Scientist: The surface this antibody Fv covers is a mostly helical patch, with both charged and hydrophobic side chains, on a CATRA system-associated protein from Streptomyces.

The target is MSAPGASPRTPPGPDGRTALVDRILALLDYALTDWELPPHRWEKLGTSVETLIAAEAHGGEEAALRRTLVQLQLAAPDRVVPIGSVRPVRVSARHRERMNHLIHTLTPPEPPTAAPAPRSAPPDDRR

The starting Fv is VH: QVQLVQSGAEVKKPGASVKVSCKASGYTFTDDYIHWVRQAPGQGLEWMGRIYPNKGYTKYAPRLQDRVTMTRDTSTSTVYMELSSLRSEDTAVYYCARTYLSKGYPFDVWGQGTTVTVSS VL: DVVMTQSPLSLPVTLGQPASISCKSSQSLVDPWGNKRLNWFQQRPGQSPRRLIYKASNRASGVPDRFSGSGSGTDFTLKISRVEAEDVGVYYCMQNYGFRYTFGQGTRLEIK

In silico complex, binder last:
């Protein structure tokens, strides 16, 4: 039974969305640059990518981010390839484009890094 | 043969902008990332960002995101990096480099570098 | 940003002897599946950088097998089993954990 608490519960802090997005972006980068998967697992991952693209177009929900993170983790390459399985392949051009689209959608526009942040320490002198 | 050929040296004054080009050949331009990396005199390498030329999607280093813009022209297979509000500390050699996504090879081909000098 | 710290910064080596370069990161570069997001580059005098090692231990195509990479977590090492004259240059580690890549300061390898 996949009861609550089957994995460690780490509720998102005040930056919960940011943390989830960072983890998804890292996994997408790994998939694009490292992963070799059987074609059917690329298709399942692609479906999860499209689902999150659609969810983000409609305001985005943390639950959709969490579901996509789980699907990416489940899609990650196996350490041992079962005998008789289809040979793993690199990402196709189609999935590559869709994953890059998702990366773009999830990347926040120019964050306000130039704004002086209120800090417990004295602010940096900008001159 | 896969090549990245960059535009020539530039001399600029503080406050100006510079636009460096990187022309790709020998592969399908829209398939792979192009990164920009700079190297100040006697210093190490600093990653500036990357572009996915297919749709022009960019990701910038946080330190530079206010001043850097990367664009591409798919008809000429060329990527551009523009850095605005130049300061003397922007004096560097600027490199473009490819990440070959279909084989998973990060930074597998580098341009020859473009020297940008910012001085009064 | 992840800070990458190399040591030594200057490495004089006798031809034919081994060399070892350390790279330490301010946070773990190992993803949940055990992949190590650490790369090594070589820059010969007057040249552009070239890729040596990716994922901590995989040699790039055309890199001699005297080069090897190892390490995990926050500590990584590049080794050259027998230094040759053509190995002179600056060696950089780079992390690609997440999207914001950073380089170490570089280690200058020289023949003494």
């Amino acid at each position: 039974m996949s009861a609550p608490g089957a994995s460690p519960r780490t509720p998102p802090g005040p930056d919960g969305r940011t943390a989830l997005v960072d983890r998804i972006l890292a996994l997408l980068d790994y998939a694009l640059t490292d992963w070799e998967l059987p074609p059917h697992r690329w298709e399942k991952l692609g479906t999860s990518v499209e689902t999150l693209i659609a969810a983000e177009a409609h305001g985005g929900e943390e639950a959709a981010l969490r579901r996509t993170l789980v699907q990416l983790q489940l899609a990650a390459p196996d350490r041992v390839v079962p005998i008789g399985s289809v040979r793993p392949v690199r990402v196709s051009a189609r999935h590559r484009e869709r994953m890059n689209h998702l990366i773009h959608t999830l990347t926040p526009p120019e964050p306000p890094t130039a704004a002086p942040a209120p800090r417990s320490a004295p602010p940096d002198d900008r001159r | 043969q896969v090549q990245l050929v960059q535009s020539g040296a530039e001399v600029k004054k503080p406050g100006a902008s510079v636009k460096v080009s990187c022309k790709a050949s020998g592969y399908t331009f829209t398939d792979d990332y192009i990164h920009w990396v700079r190297q100040a005199p006697g210093q190490g390498l600093e990653w500036m960002g990357r572009i996915y030329p297919n749709k022009g999607y960019t990701k910038y280093a946080p330190r530079l995101q206010d001043r850097v813009t990367m664009t591409r022209d798919t008809s000429t297979s060329t990527v551009y990096m523009e850095l605005s509000s130049l300061r003397s500390e922007d004096t560097a050699v600027y490199y473009c480099a490819r990440t070959y996504l279909s084989k998973g090879y990060p930074f597998d081909v580098w341009g020859q570098g473009t020297t940008v000098t910012v001085s009064s | 940003d992840v800070v990458m710290t190399q040591s030594p910064l200057s490495l004089p080596v006798t031809l034919g002897q081994p060399a070892s370069i350390s790279c330490k990161s301010s946070q773990s570069l190992v993803d949940p599946w055990g992949n190590k997001r650490l790369n090594w580059f070589q820059q010969r005098p007057g040249q552009s950088p070239r890729r040596l090692i990716y994922k901590a231990s995989n040699r790039a195509s055309g890199v001699p097998d005297r080069f090897s990479g190892s390490g995990s977590g926050t500590d990584f090492t590049l080794k050259i089993s027998r230094v040759e004259a053509e190995d002179v240059g600056v060696y950089y580690c780079m992390q690609n954990y997440g999207f914001r890549y950073t380089f170490g300061q570089g280690t200058r390898l020289e023949i003494k």

Colleague: Every structure and binding change here is a computer prediction, not a measurement. H: and L: mark the binder's heavy and light chains, target residues have no prefix, and numbering is sequential along each chain.

Scientist: What does H:R50W/H:Y52K/H:G104A do? H:R50 forms a salt bridge with D29, H:Y52 rests against E97 and N100, and H:G104 grazes T33 and R90.

Colleague: It is computed to be strongly unfavorable, with no reliable pose. Losing a charge pair and an aromatic contact could explain that, but the three replacements can't be separated.

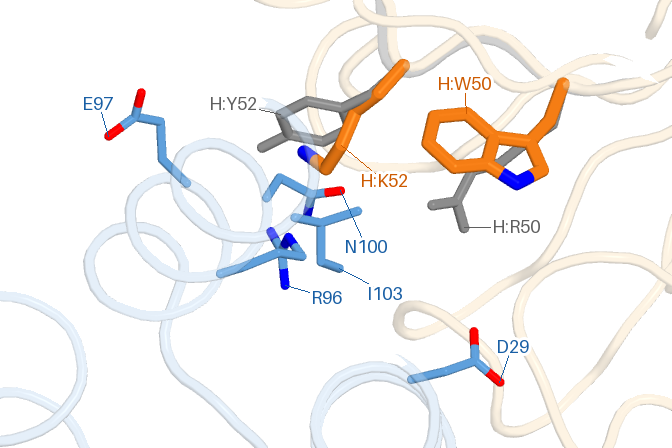
H:Y52K and H:R50W are overlaid on the baseline pose near D29, E97 and N100, with old side chains gray, new ones orange and target residues blue. Here and below, any dashes link polar atoms that lie close in one sampled model; the description keeps to bonds found in a majority of the models.

Scientist: And H:Y52F alone, at that contact with E97 and N100?

Colleague: That is computed to be neutral, so the start remains our baseline. Phenylalanine lies against R96 and N100, while H:K55 gains a salt bridge to E97. The hydroxyl seems dispensable.

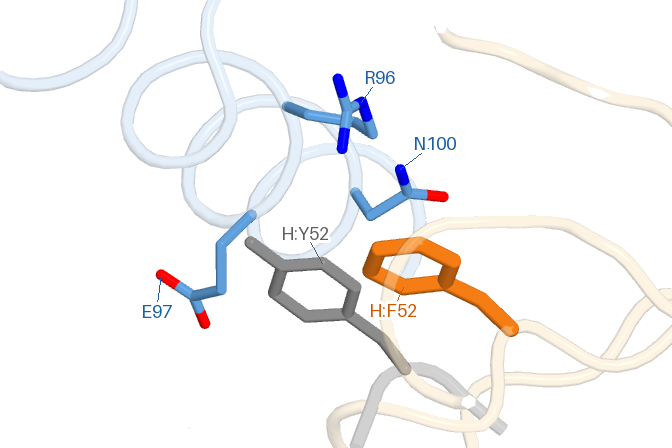
H:Y52F is shown with R96, E97 and N100.

Scientist: What about H:T99P, where the CDR-H3 threonine just brushes T33?

Colleague: The design is computed to be unfavorable. Proline makes no lasting contact, and the salt bridges from H:D31 to R96 and L:R37 to D29 disappear. Its rigid backbone may distort the loop.

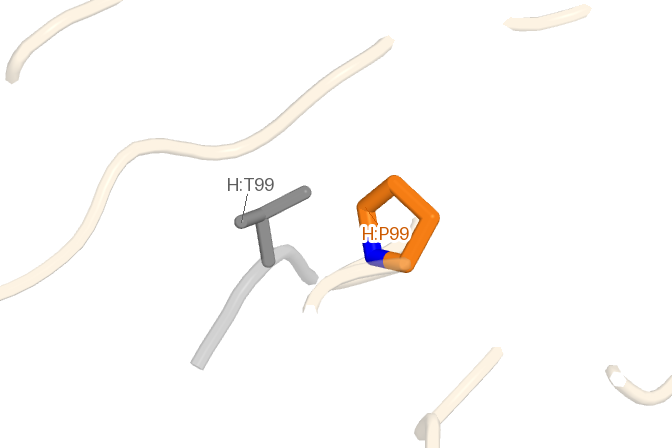
H:T99P is shown with the old binder overlaid on the new pose and no target residue close enough to draw.

Scientist: How does H:Y33S/H:K59Q/H:G104T fare? H:Y33 packs against N100 and hydrogen-bonds to it, H:K59 touches T107, and the glycine sits by T33 and R90.

Colleague: It is computed to be very unfavorable, and no dependable pose emerges. Removing the ring or crowding the glycine site might each contribute.

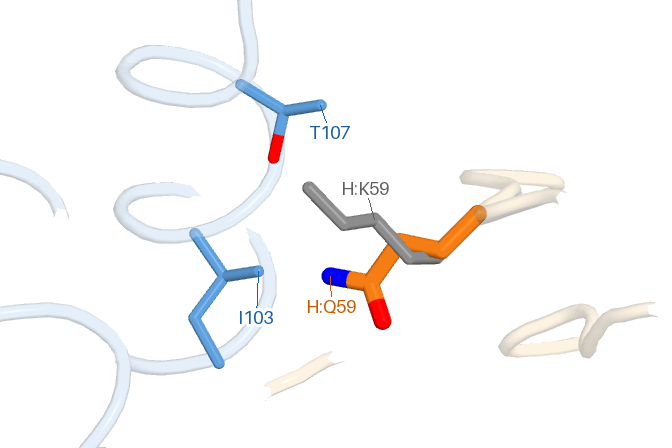
H:K59Q is overlaid on the baseline pose near I103 and T107.

Scientist: Suppose only that glycine beside T33 and R90 changes, with H:G104R?

Colleague: Alone, it is computed to be strongly unfavorable. There is no trustworthy pose to inspect, but arginine probably lacks room there.

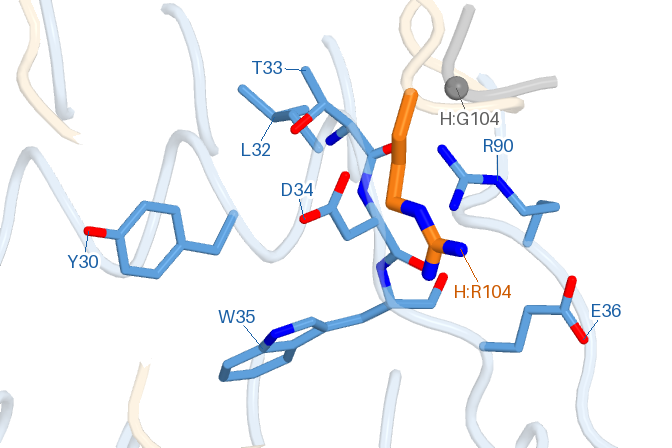
H:G104R is overlaid on the baseline pose near T33, D34 and R90.

Scientist: In CDR-H1, H:D31 holds R96 through a salt bridge and a backbone hydrogen bond. What happens with H:D31N?

Colleague: The computed effect is neutral, and the baseline stays. Asparagine only grazes R96, suggesting that those bonds add little, as is common for charge pairs exposed to water.

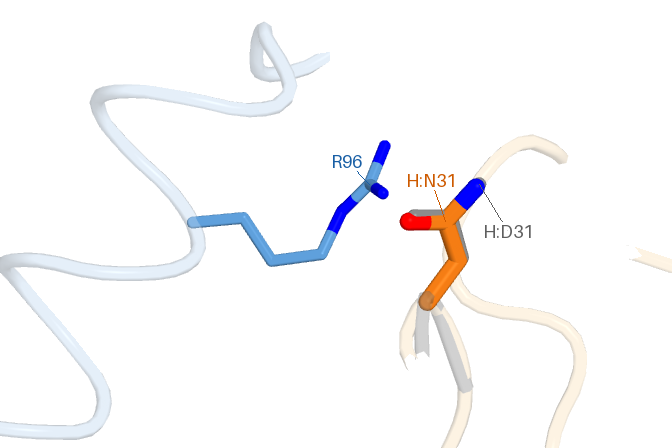
H:D31N is shown beside R96.

Scientist: And H:Y33K, replacing the tyrosine that rests on and bonds to N100?

Colleague: That is computed to be unfavorable. Lysine keeps a hydrogen bond to N100, but the pose shifts. H:Y52 loses its packing with E97, H:L101 its backbone bond to R90, and L:R37 its salt bridge to D29. The ring likely helps seat the binder.

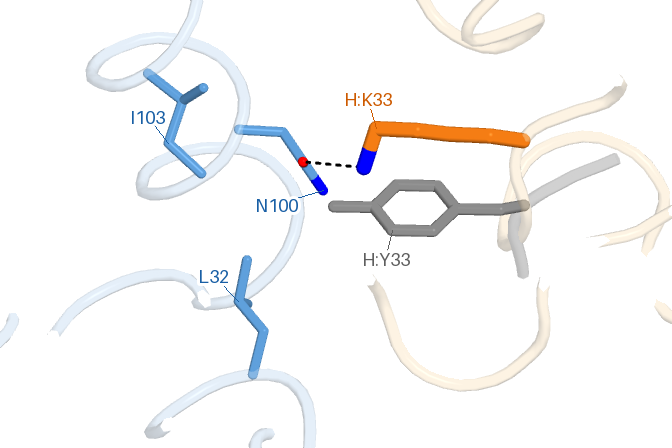
H:Y33K is shown with L32, N100 and I103.

Scientist: What does H:G104H make of the glycine's light contact with T33 and R90?

Colleague: Histidine is computed to be unfavorable. It packs against T33 and D34 and hydrogen-bonds to D34, but the binder moves and H:D31 loses its backbone bond to R96. Accommodating a side chain apparently costs more than the new contacts return.

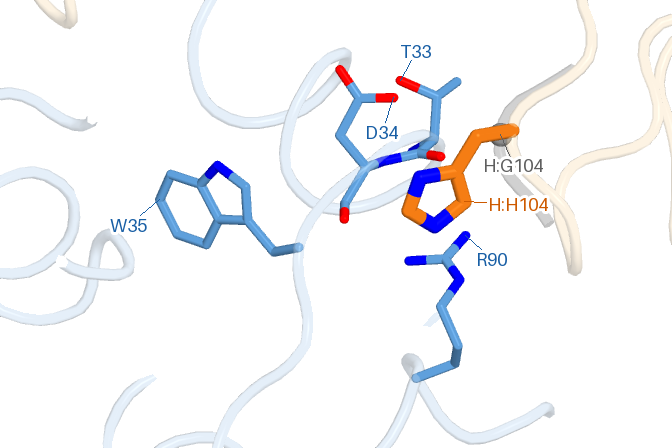
H:G104H is shown near T33, D34 and R90, with the old binder overlaid on the new pose.

Scientist: H:L101 lies against L32 and R96, with a backbone hydrogen bond to R90. How about H:L101V?

Colleague: This replacement is computed to be unfavorable. Valine keeps only the L32 contact, probably because it is shorter. New backbone bonds from H:G104 to T33 and L:Y97 to Y30 don't compensate.

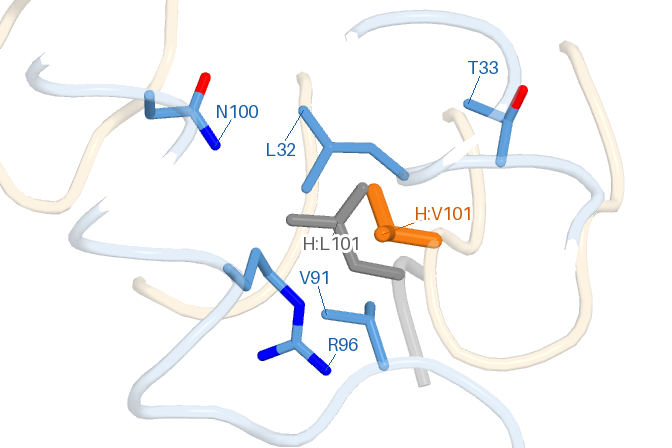
H:L101V is shown with L32, T33 and R96.

Scientist: In CDR-L1, L:G34 has no persistent target contact. What does L:G34E do?

Colleague: It is computed to be favorable and becomes the baseline. Glutamate just reaches R79. The pose shifts, adding a bond between the backbones of H:G104 and T33, while H:D31 and H:L101 lose their backbone bonds to R96 and R90. Charge attraction may help, though such slight contact hardly explains the gain.

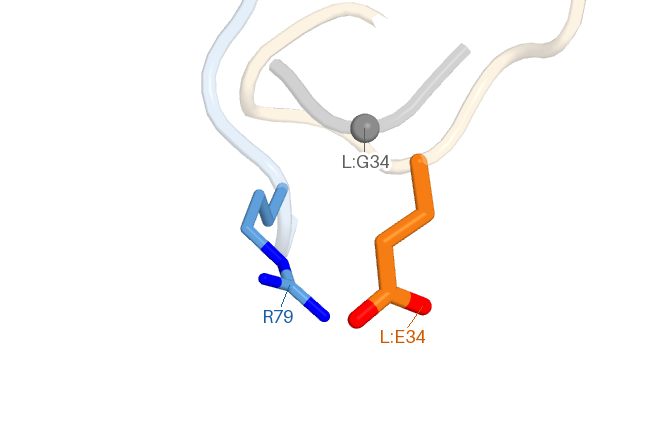
L:G34E is shown near R79, with the old binder overlaid on the new pose.

Scientist: From there, what about H:L101D/H:G104H/L:D31M? H:L101 now rests on R96, H:G104 bonds to the T33 backbone, and L:D31 packs against and hydrogen-bonds to Y30.

Colleague: The combination is computed to be strongly unfavorable, leaving no credible pose. The histidine was costly alone, and putting a charge at the leucine's packing site may add to that.

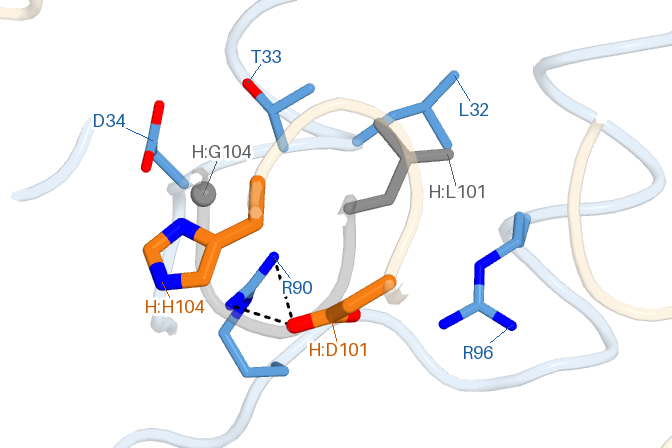
H:G104H and H:L101D are shown with L32, T33, D34, R90 and R96.

Scientist: And H:K55E, where the lysine lies against E97?

Colleague: Reversing the charge is computed to be unfavorable. Glutamate sits close to E97, so repulsion is the likely cause, even though the shifted pose restores the H:L101 backbone bond to R90.

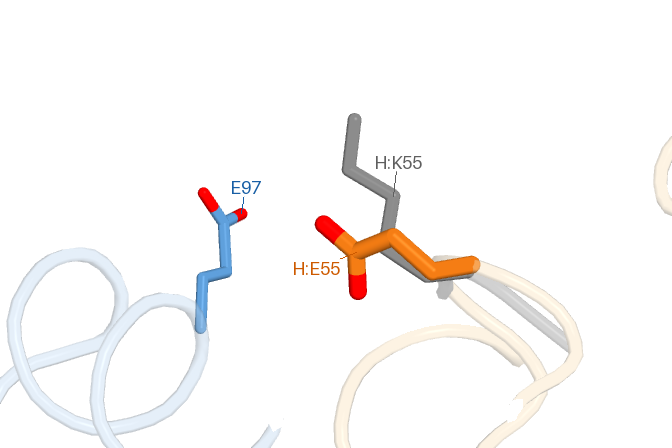
H:K55E is shown beside E97.

Scientist: What about H:N54K/H:K59N/L:D31Y? In this baseline H:N54 skims E97, H:K59 skims T107, and L:D31 has its packing and hydrogen bond with Y30.

Colleague: Together they are computed to be favorable, and all three carry forward. H:K54 forms a salt bridge with E97, H:N59 hydrogen-bonds to T107, and L:Y31 lies against R23, L27 and Y30. As the pose adjusts, H:R50 pairs with D29 and H:K55 with E97, while H:D31 loses its R96 salt bridge and H:G104 its T33 bond. Better charge matching and broader packing are plausible reasons, but no single replacement can take the credit.

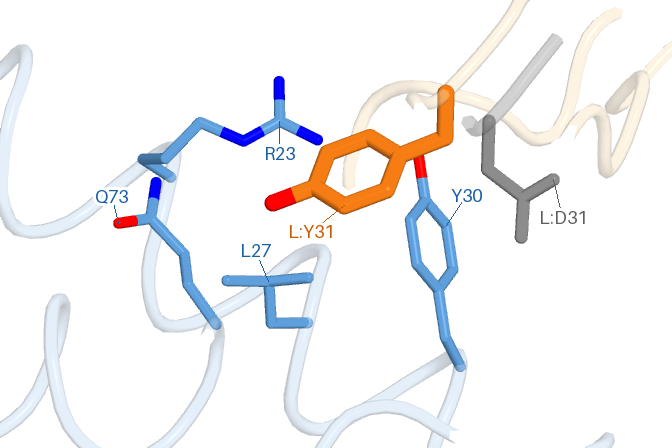
L:D31Y is shown with R23, L27, Y30 and Q73.

Scientist: In CDR-L3, L:R100 makes only glancing contact with D22. How does L:R100F fare?

Colleague: It is computed to be favorable and joins the baseline. Phenylalanine has no stable contact with the target, so the contacts leave this gain unexplained.

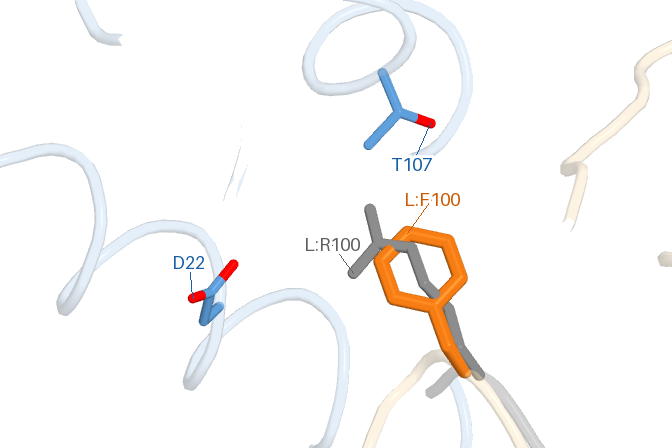
L:R100F is shown with D22 and T107.

Scientist: And H:G104L, with the glycine again just brushing T33 and R90?

Colleague: Leucine is computed to be strongly unfavorable, with no reliable pose. Charged, aromatic and aliphatic replacements all lose ground here, which suggests tight space or a backbone shape that needs glycine.

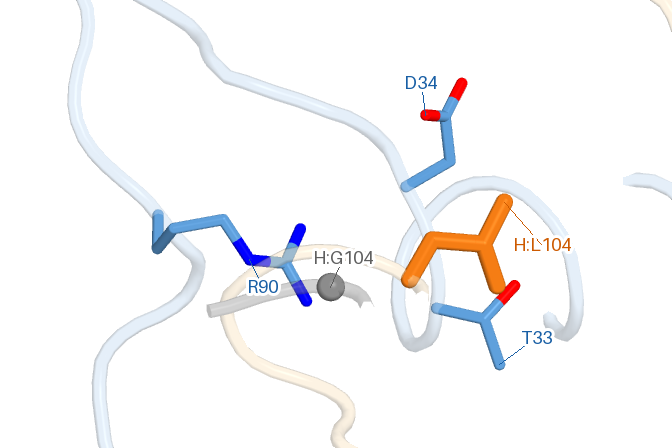
H:G104L is overlaid on the baseline pose near T33, D34 and R90.

Scientist: What does H:L101I/L:Y31D/L:E34G do? The leucine touches L32, T33 and R96 and bonds to R90 through its backbone, while both light-chain residues lean on Y30.

Colleague: The design is computed to be neutral, so the baseline stands. Isoleucine keeps L32, R96 and the R90 bond, L:D31 packs against Y30, and L:G34 grazes R79. In the shifted pose, L:W33 gains packing with Y30 and W35 and a backbone bond to R79, while L:R37 loses its T33 bond and L:K55 its D34 packing. These changes may offset one another.

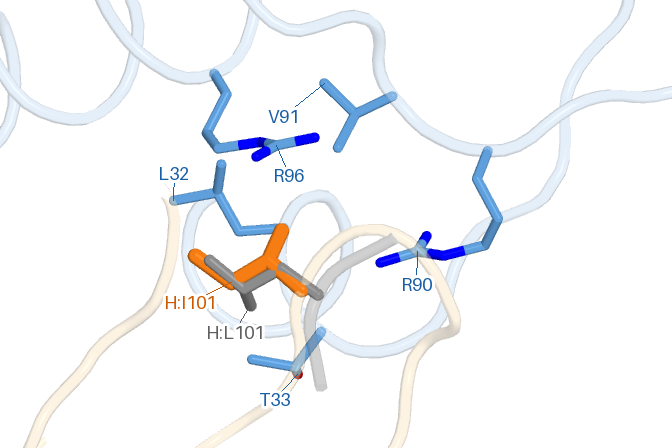
H:L101I is shown with L32, T33, R90 and R96.

Scientist: Which design comes out best overall?

Colleague: The one carrying H:N54K/H:K59N/L:D31Y/L:G34E/L:R100F. It is computed to be far more favorable than the start, with a confidently predicted interface.

Its sequence is VH: QVQLVQSGAEVKKPGASVKVSCKASGYTFTDDYIHWVRQAPGQGLEWMGRIYPKKGYTNYAPRLQDRVTMTRDTSTSTVYMELSSLRSEDTAVYYCARTYLSKGYPFDVWGQGTTVTVSS VL: DVVMTQSPLSLPVTLGQPASISCKSSQSLVYPWENKRLNWFQQRPGQSPRRLIYKASNRASGVPDRFSGSGSGTDFTLKISRVEAEDVGVYYCMQNYGFFYTFGQGTRLEIK

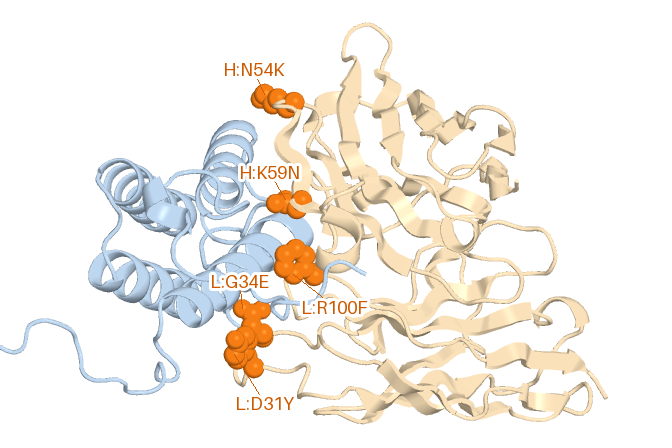
The whole final complex is shown with the target pale blue, the binder pale orange and side chains that differ from the start as orange spheres.

Scientist: So what does this target want from a binder?

Colleague: The predictions favor aromatic rings along its helices: H:Y33 and H:Y52 on N100, H:Y57 across N100, H101 and H104, and L:F99 on L25, D29 and I103. Phenylalanine also serves in place of H:Y52. Y30 is covered by L:Y31, L:E34 and L:R37, though the first two may be replaceable.

They also favor positive charges facing the acidic residues: H:R50 at D29, H:K55 at E97, and L:R37 and L:K55 at D34. H:K54 may help, but its salt bridge is not among the final design's main contacts. Hydrogen bonds from H:N59 to T107 and L:Y101 to D29 add polar support.

In CDR-H3, they favor a hydrophobic side chain the size of H:L101 and keeping H:G104 as glycine. They argue against proline in place of H:T99, losing the H:Y33 ring, and putting a negative charge beside E97.